# Fitting a minibinder to a single-stranded DNA-binding protein

A tryptophan is the landmark of this site on the single-stranded DNA-binding protein from Butyricimonas. It sits on a β-strand, in a surface that mixes hydrophobic, polar and charged side chains. The binder is a helical miniprotein of 67 residues.

Target sequence: MIKVIATGNIGKDAELKQIGGNNYACFSIAITEKVKGESRTTWVDVVKHDKEGKLTPYLKKGVRVQVIGKPTTSGYMNKNGDIVSTLTIWVMNELEFQGGMKKEEGNGGGLDNIPQDDIDNLPF

Starting binder: SDELKDYVTYALIFGDDEEAAEAFRLLRENGVTDLREFIEEPAPDFEQARRMMLGLLEEFEAAEAAS

Computed backbone of the complex, before any changes:
């Protein structure tokens, strides 16, 4: 079994999706790192089990979370013929809200520094 | 049948390899002959879940062929 730990800021409000009788909060997080003084952002998809849908309303754009879960990767061909691969983290219980939600201009890699086109192109 | 579907889907998403294999065996024991059809129908609007479960089915089938 492989598990990963990821911390980042939600790109847009989570969507509730169902598989059978269970609800899942679906959202993407921006993970920002500095490499030699330059910021690099990696997008990761998160699917959080939310059986009664009670957590999903709190997973709002800009909220910072840490998740631990099962990673999967997938590839698909987009309408342009390009192969796109994604990392999805499937989370049962291990989600923690982190401090430092960024709603203002910031130097630390909040969502305000990410072009709207990146956010508009998220799968969730 | 809805209870079976819910249990199997949960085990495939969050279980380990043994739990996934057991979930597929349970489907067969309960008369499901087309495991691919079972995976594709519960979540038509949730492509990521469908892709993940299909990958697990392929691994299960490969393990059966190797034994």

Every structure and binding effect here is computed, and none is measured. Each trial makes replacements in the parent, the best design so far, and is compared with it.

## Trial 1

The predicted effect of D to Q at position 6, Y to D at position 10 and R to V at position 51 is a rise in modelled affinity. The starting binder has no reliable placement, but this variant docks. On helix 1, its Q6 hydrogen-bonds to the backbone of target G21, and its D10 to target N22, Y24 and H49, donors well suited to a carboxylate. Binder V51, on helix 4, only grazes target S74. The replacements share the credit and are carried forward.

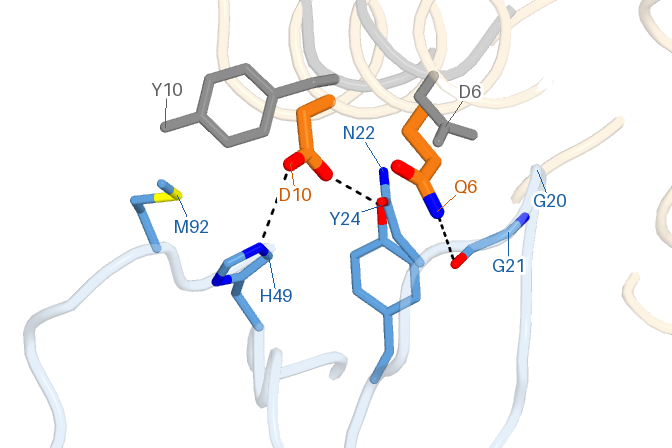
Replacements at positions 6 (D to Q) and 10 (Y to D), old side chains gray and new ones orange, with target G21, N22, Y24 and H49 in blue. Only one of the repeated predictions is pictured each time, with dashes for its possible hydrogen bonds; the text goes by what most predictions agree on, which may be fewer bonds.

## Trial 2

A to L at position 11 and P to T at position 42 come with a large predicted affinity gain. The helix 3 proline hardly reaches the target, whereas threonine rests against target I19 and makes a backbone hydrogen bond with target G20. Proline lacks an amide hydrogen and restricts the backbone, which may explain the difference. Position 11 makes no lasting contact either way, though it could act through the fold. Both are kept.

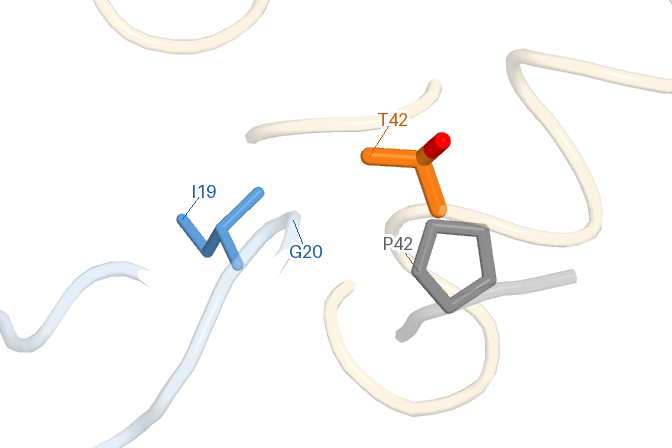
P to T at position 42, beside target I19 and G20.

## Trial 3

I'd call F to A at position 14, with E to Q at position 47, a predicted loser for binding. At the end of helix 1, binder F14 nestles among target Y24, H49, W90, V91 and M92, while alanine reaches only M92. Position 47 stays off the target, so lost aromatic packing is the likelier cause.

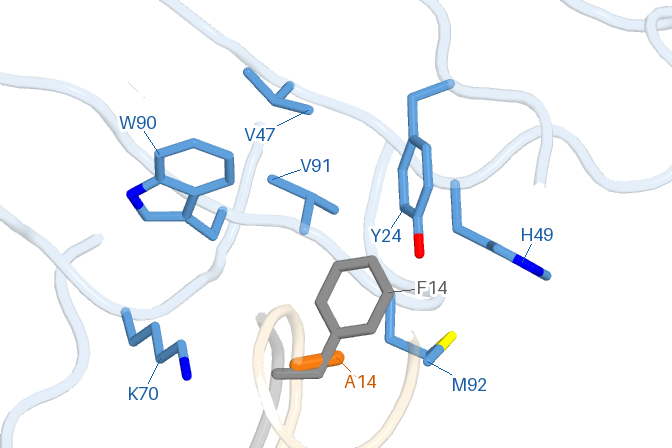
F to A at position 14, among target Y24, H49, W90, V91 and M92.

## Trial 4

With D to W at position 16, Q to Y at position 48 and A to R at position 49, binding is expected to be far weaker than the parent's. In the parent, loop residue D16 touches target M1, and Q48 and A49 on helix 4 lie against target W90. The variant cannot be placed reliably, perhaps because larger side chains crowd that tryptophan.

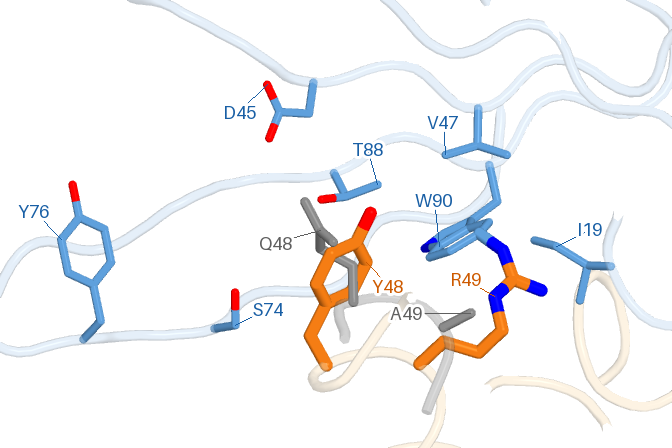
Q to Y at position 48 and A to R at position 49, near target I19, T88 and W90.

## Trial 5

Introduced together, K to R at position 5, Q to D at position 6, D to H at position 10 and T to P at position 42 are a large predicted setback. Binder D6 still bonds to target G21, but binder H10 trades the aspartate's hydrogen bonds for contact with target M92. Positions 5 and 42 both let go of target G20. The grip seems to loosen on helices 1 and 3 at once, despite new contacts nearby.

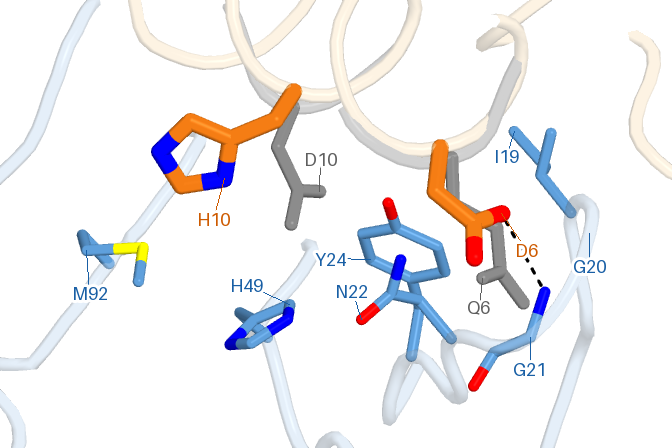
Q to D at position 6 and D to H at position 10, with target G21, N22, Y24 and H49.

## Trial 6

With F to Y at position 14, G to I at position 15, F to Y at position 46 and A to H at position 49, the modelled interaction is greatly weakened. No convincing complex emerges. The parent's G15 makes a backbone hydrogen bond to target K70, and its F46 lies against target K17, I19, C26, V47 and F124. Isoleucine might strain the glycine's loop, and the new hydroxyls may be costly to bury.

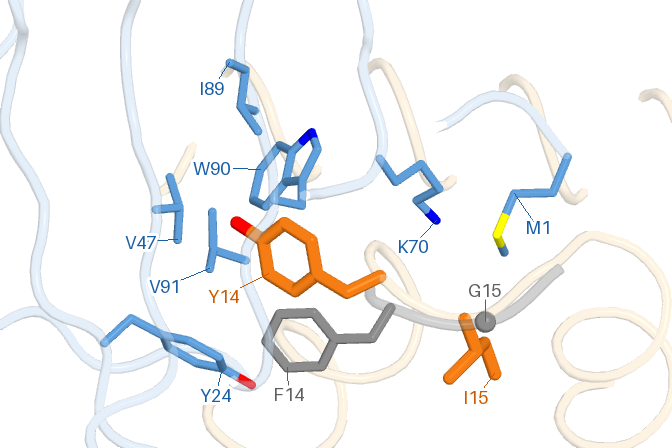
F to Y at position 14 and G to I at position 15, laid onto the parent's pose near target Y24, K70 and W90.

## Trial 7

The likely effect of T to Q at position 9, L to I at position 12 and F to M at position 46 is much weaker predicted binding. Binder Q9 gains hydrogen bonds to target I19 and Y24, and position 12 keeps its backbone bond. However, helix 1 loses its packing against target G20, and binder M46 misses target K17 and C26. A flexible methionine probably fills this patch less well than a flat ring.

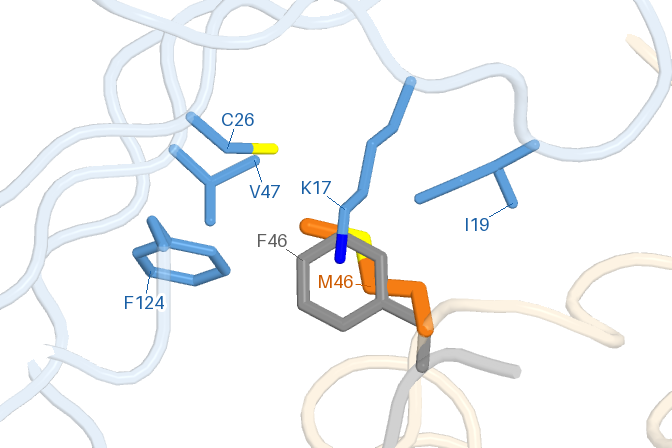
F to M at position 46, with target K17, I19, C26, V47 and F124.

## Trial 8

D to N at position 10 and L to R at position 56 come with a predicted affinity loss. Asparagine keeps the bonds to target N22 and Y24 but drops H49, which may prefer a charged acceptor. Binder R56 puts positive charge near target K70, which also loses its bond to the backbone of binder L12. Either replacement could be responsible.

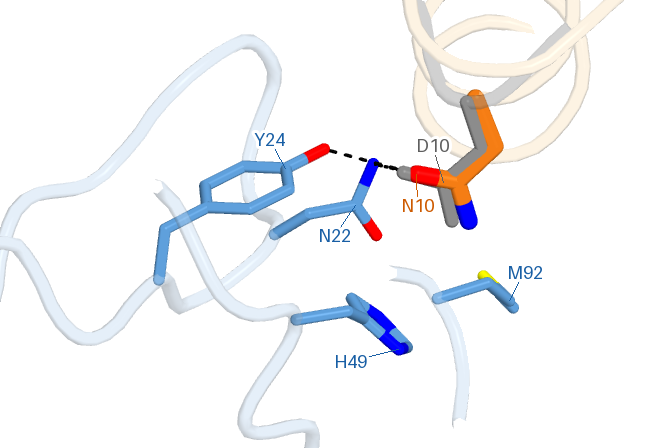
D to N at position 10, facing target N22, Y24 and H49.

## Trial 9

I'd call D to W at position 10, T to D at position 42 and E to D at position 47 a losing combination in the prediction. Binder W10 leans on target H49 and M92 without the aspartate's hydrogen bonds, and binder Q6 loses its own. Position 42 keeps its backbone bond but leaves target I19, while position 47 stays clear. Bulk seems a poor substitute for the polar network.

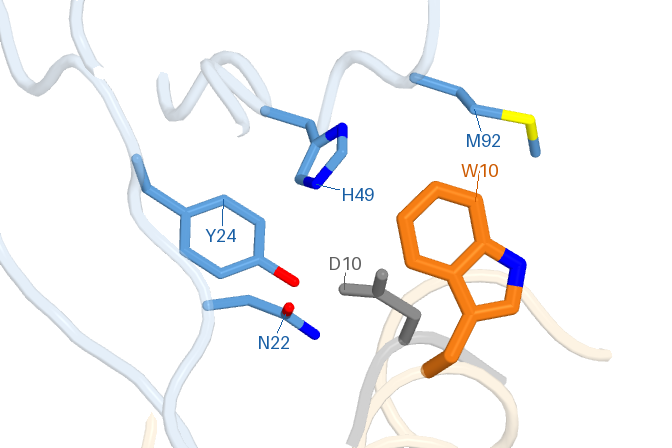
D to W at position 10, with target N22, Y24, H49 and M92.

## Trial 10

For D to N at position 10, L to M at position 12, Q to Y at position 48 and A to E at position 49, we'd expect binding far below the parent's. There is no trustworthy docking to inspect. As in trial 4, positions 48 and 49 both grow beside target W90, so crowding is plausible, and the hydrogen-bonding aspartate is gone too.

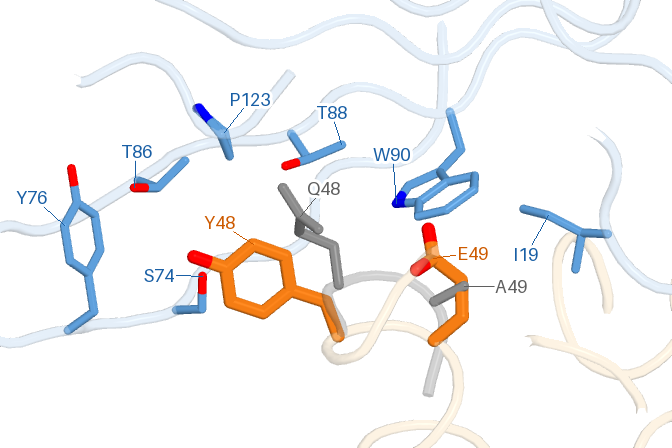
Q to Y at position 48 and A to E at position 49, near target I19, T88 and W90.

## Trial 11

Introduced into this binder, Q to K at position 48 and M to L at position 52 are a predicted improvement. Where glutamine simply rests on target W90, lysine also touches target F124, forms a salt bridge with target D45 and hydrogen-bonds to target T88. A hydrocarbon stem with a charged tip seems well matched to aromatic rings beside an acid. Binder L52 keeps target W90 but loses T72, and binder A49 now meets target I19. Both replacements are carried forward.

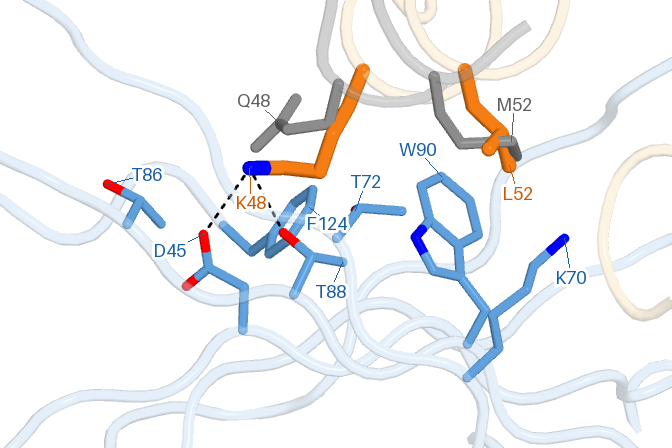
Q to K at position 48 and M to L at position 52, with target D45, T88, W90 and F124.

## Trial 12

With L to A at position 12, F to Y at position 14 and A to D at position 43, the computed interaction is much weakened. Binder Y14 keeps the ring's contacts and adds hydrogen bonds to the backbone of target H49 and V91, so its contacts don't explain the result. Binder D43 meets target Q18, but positions 12 and 42 lose their backbone bonds to target K70 and G20. Those losses may outweigh the gains.

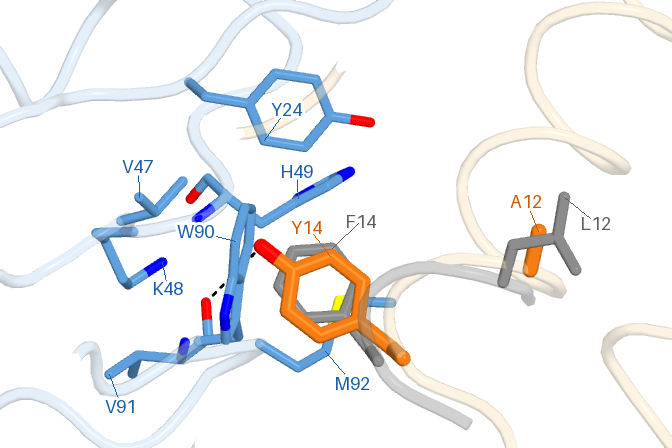
F to Y at position 14 and L to A at position 12, with target Y24, H49, W90 and V91.

## Trial 13

The likely effect of K to R at position 5, E to R at position 29, L to M at position 52 and M to F at position 53 is stronger predicted binding. On helix 4, binder F53 presses against target I19, which methionine only brushes, although binder T42 gives up its contact there. Positions 5 and 52 keep their partners, and position 29 makes no lasting contact. The new ring is a plausible but unisolated cause. All four are kept.

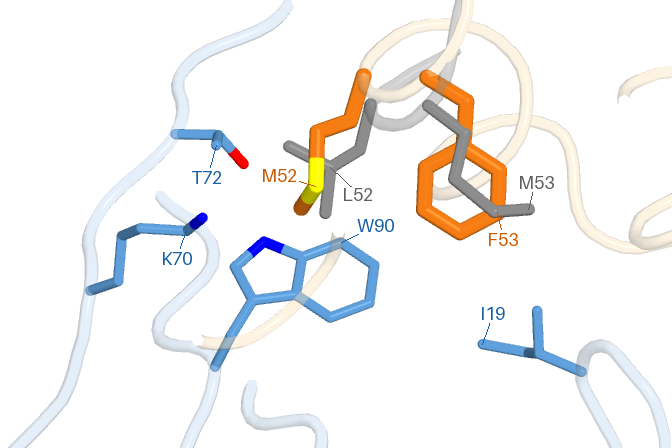
L to M at position 52 and M to F at position 53, near target I19 and W90.

## Trial 14

Q to D at position 6, D to K at position 10, F to W at position 14 and D to G at position 16 come with a predicted drop in affinity. Binder D6 bonds to target N22 but leaves G21, and binder K10 and G16 hold nothing. Binder W14 retains target W90, V91 and M92 while losing Y24 and H49. Helix 1 appears to surrender much of its polar anchorage.

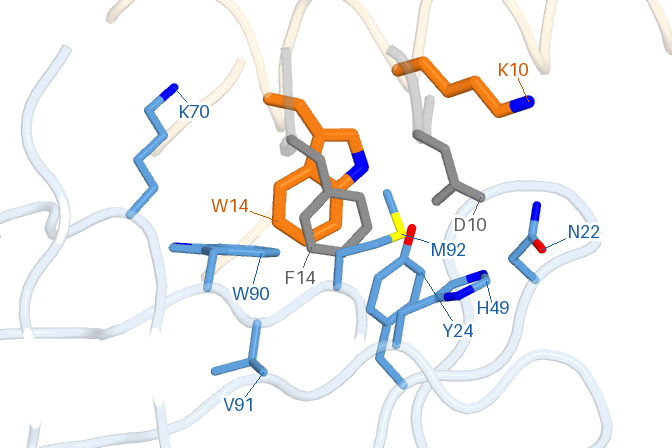
F to W at position 14 and D to K at position 10, with target N22, Y24, H49 and W90.

## Trial 15

I'd call T to I at position 9, with F to I at position 53, a predicted loss for binding. Binder I9 keeps target I19 but loses G20, and binder Q6 loses its hydrogen bonds to target G21 and N22. Binder I53 no longer reaches target I19. Hydrophobicity alone seems insufficient without the shape to match.

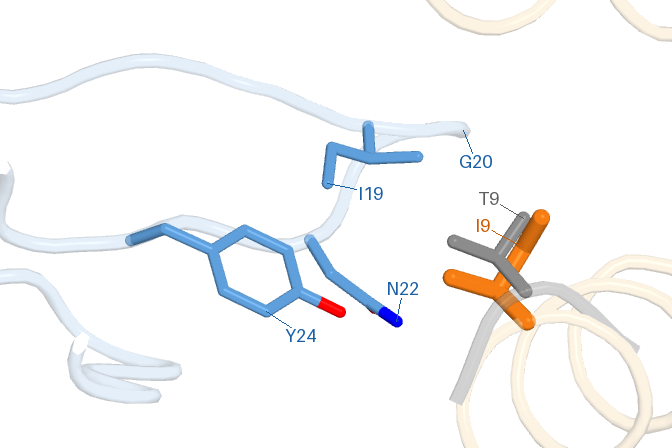
T to I at position 9, beside target I19, G20, N22 and Y24.

## Trial 16

For D to Y at position 10 and K to W at position 48, the expected binding is far weaker than the parent's. The variant finds no dependable binding mode. Large aromatics displace both the aspartate's hydrogen-bond network and the lysine's salt bridge, probably removing anchors from helices 1 and 4 together.

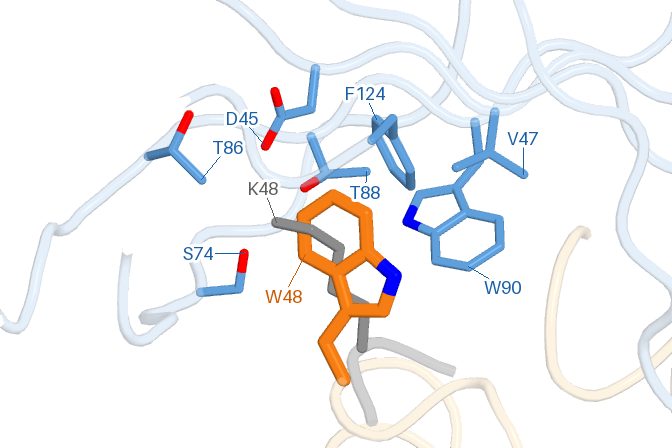
K to W at position 48, among target D45, T88, W90 and F124.

## What this target wants

The best design is the one from trial 13, with a confidently modelled interface and far stronger predicted binding than the start.

Final binder: SDELRQYVTDLLIFGDDEEAAEAFRLLRRNGVTDLREFIEETAPDFEKARVMFLGLLEEFEAAEAAS

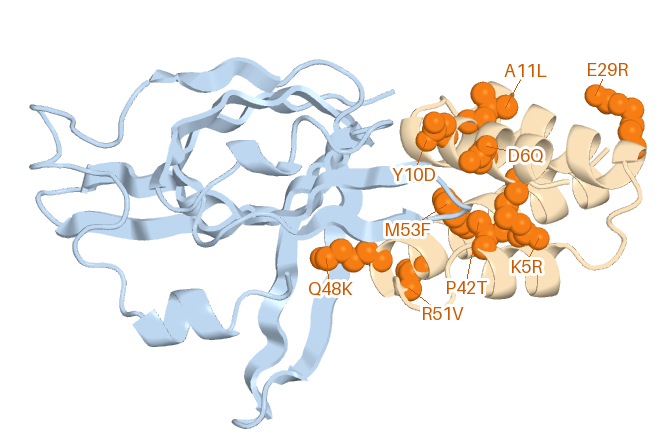
The final complex, target pale blue and binder pale orange, with side chains that differ from the start as orange spheres.

On helix 1, the predictions favor aspartate at position 10 for target N22, Y24 and H49, supported by glutamine at position 6 and threonine at position 9 along the target's G20–G21 loop. Isoleucine at position 13 and phenylalanine at position 14 cover target Y24 and W90. The binder's backbone holds target K70 through positions 12, 13 and 15, and target G20 through the threonine at position 42.

Further along, they favor phenylalanines at positions 46 and 53 against target I19, a small alanine at position 49, methionine or leucine at position 52 on target W90, and lysine at position 48 reaching target D45.

They argue against replacing binder D10, F14 or F46, even with close relatives, and against proline at position 42, bulky rings at position 48, large side chains at position 49 and positive charge near target K70. Every trial combines replacements, so these preferences remain inferences.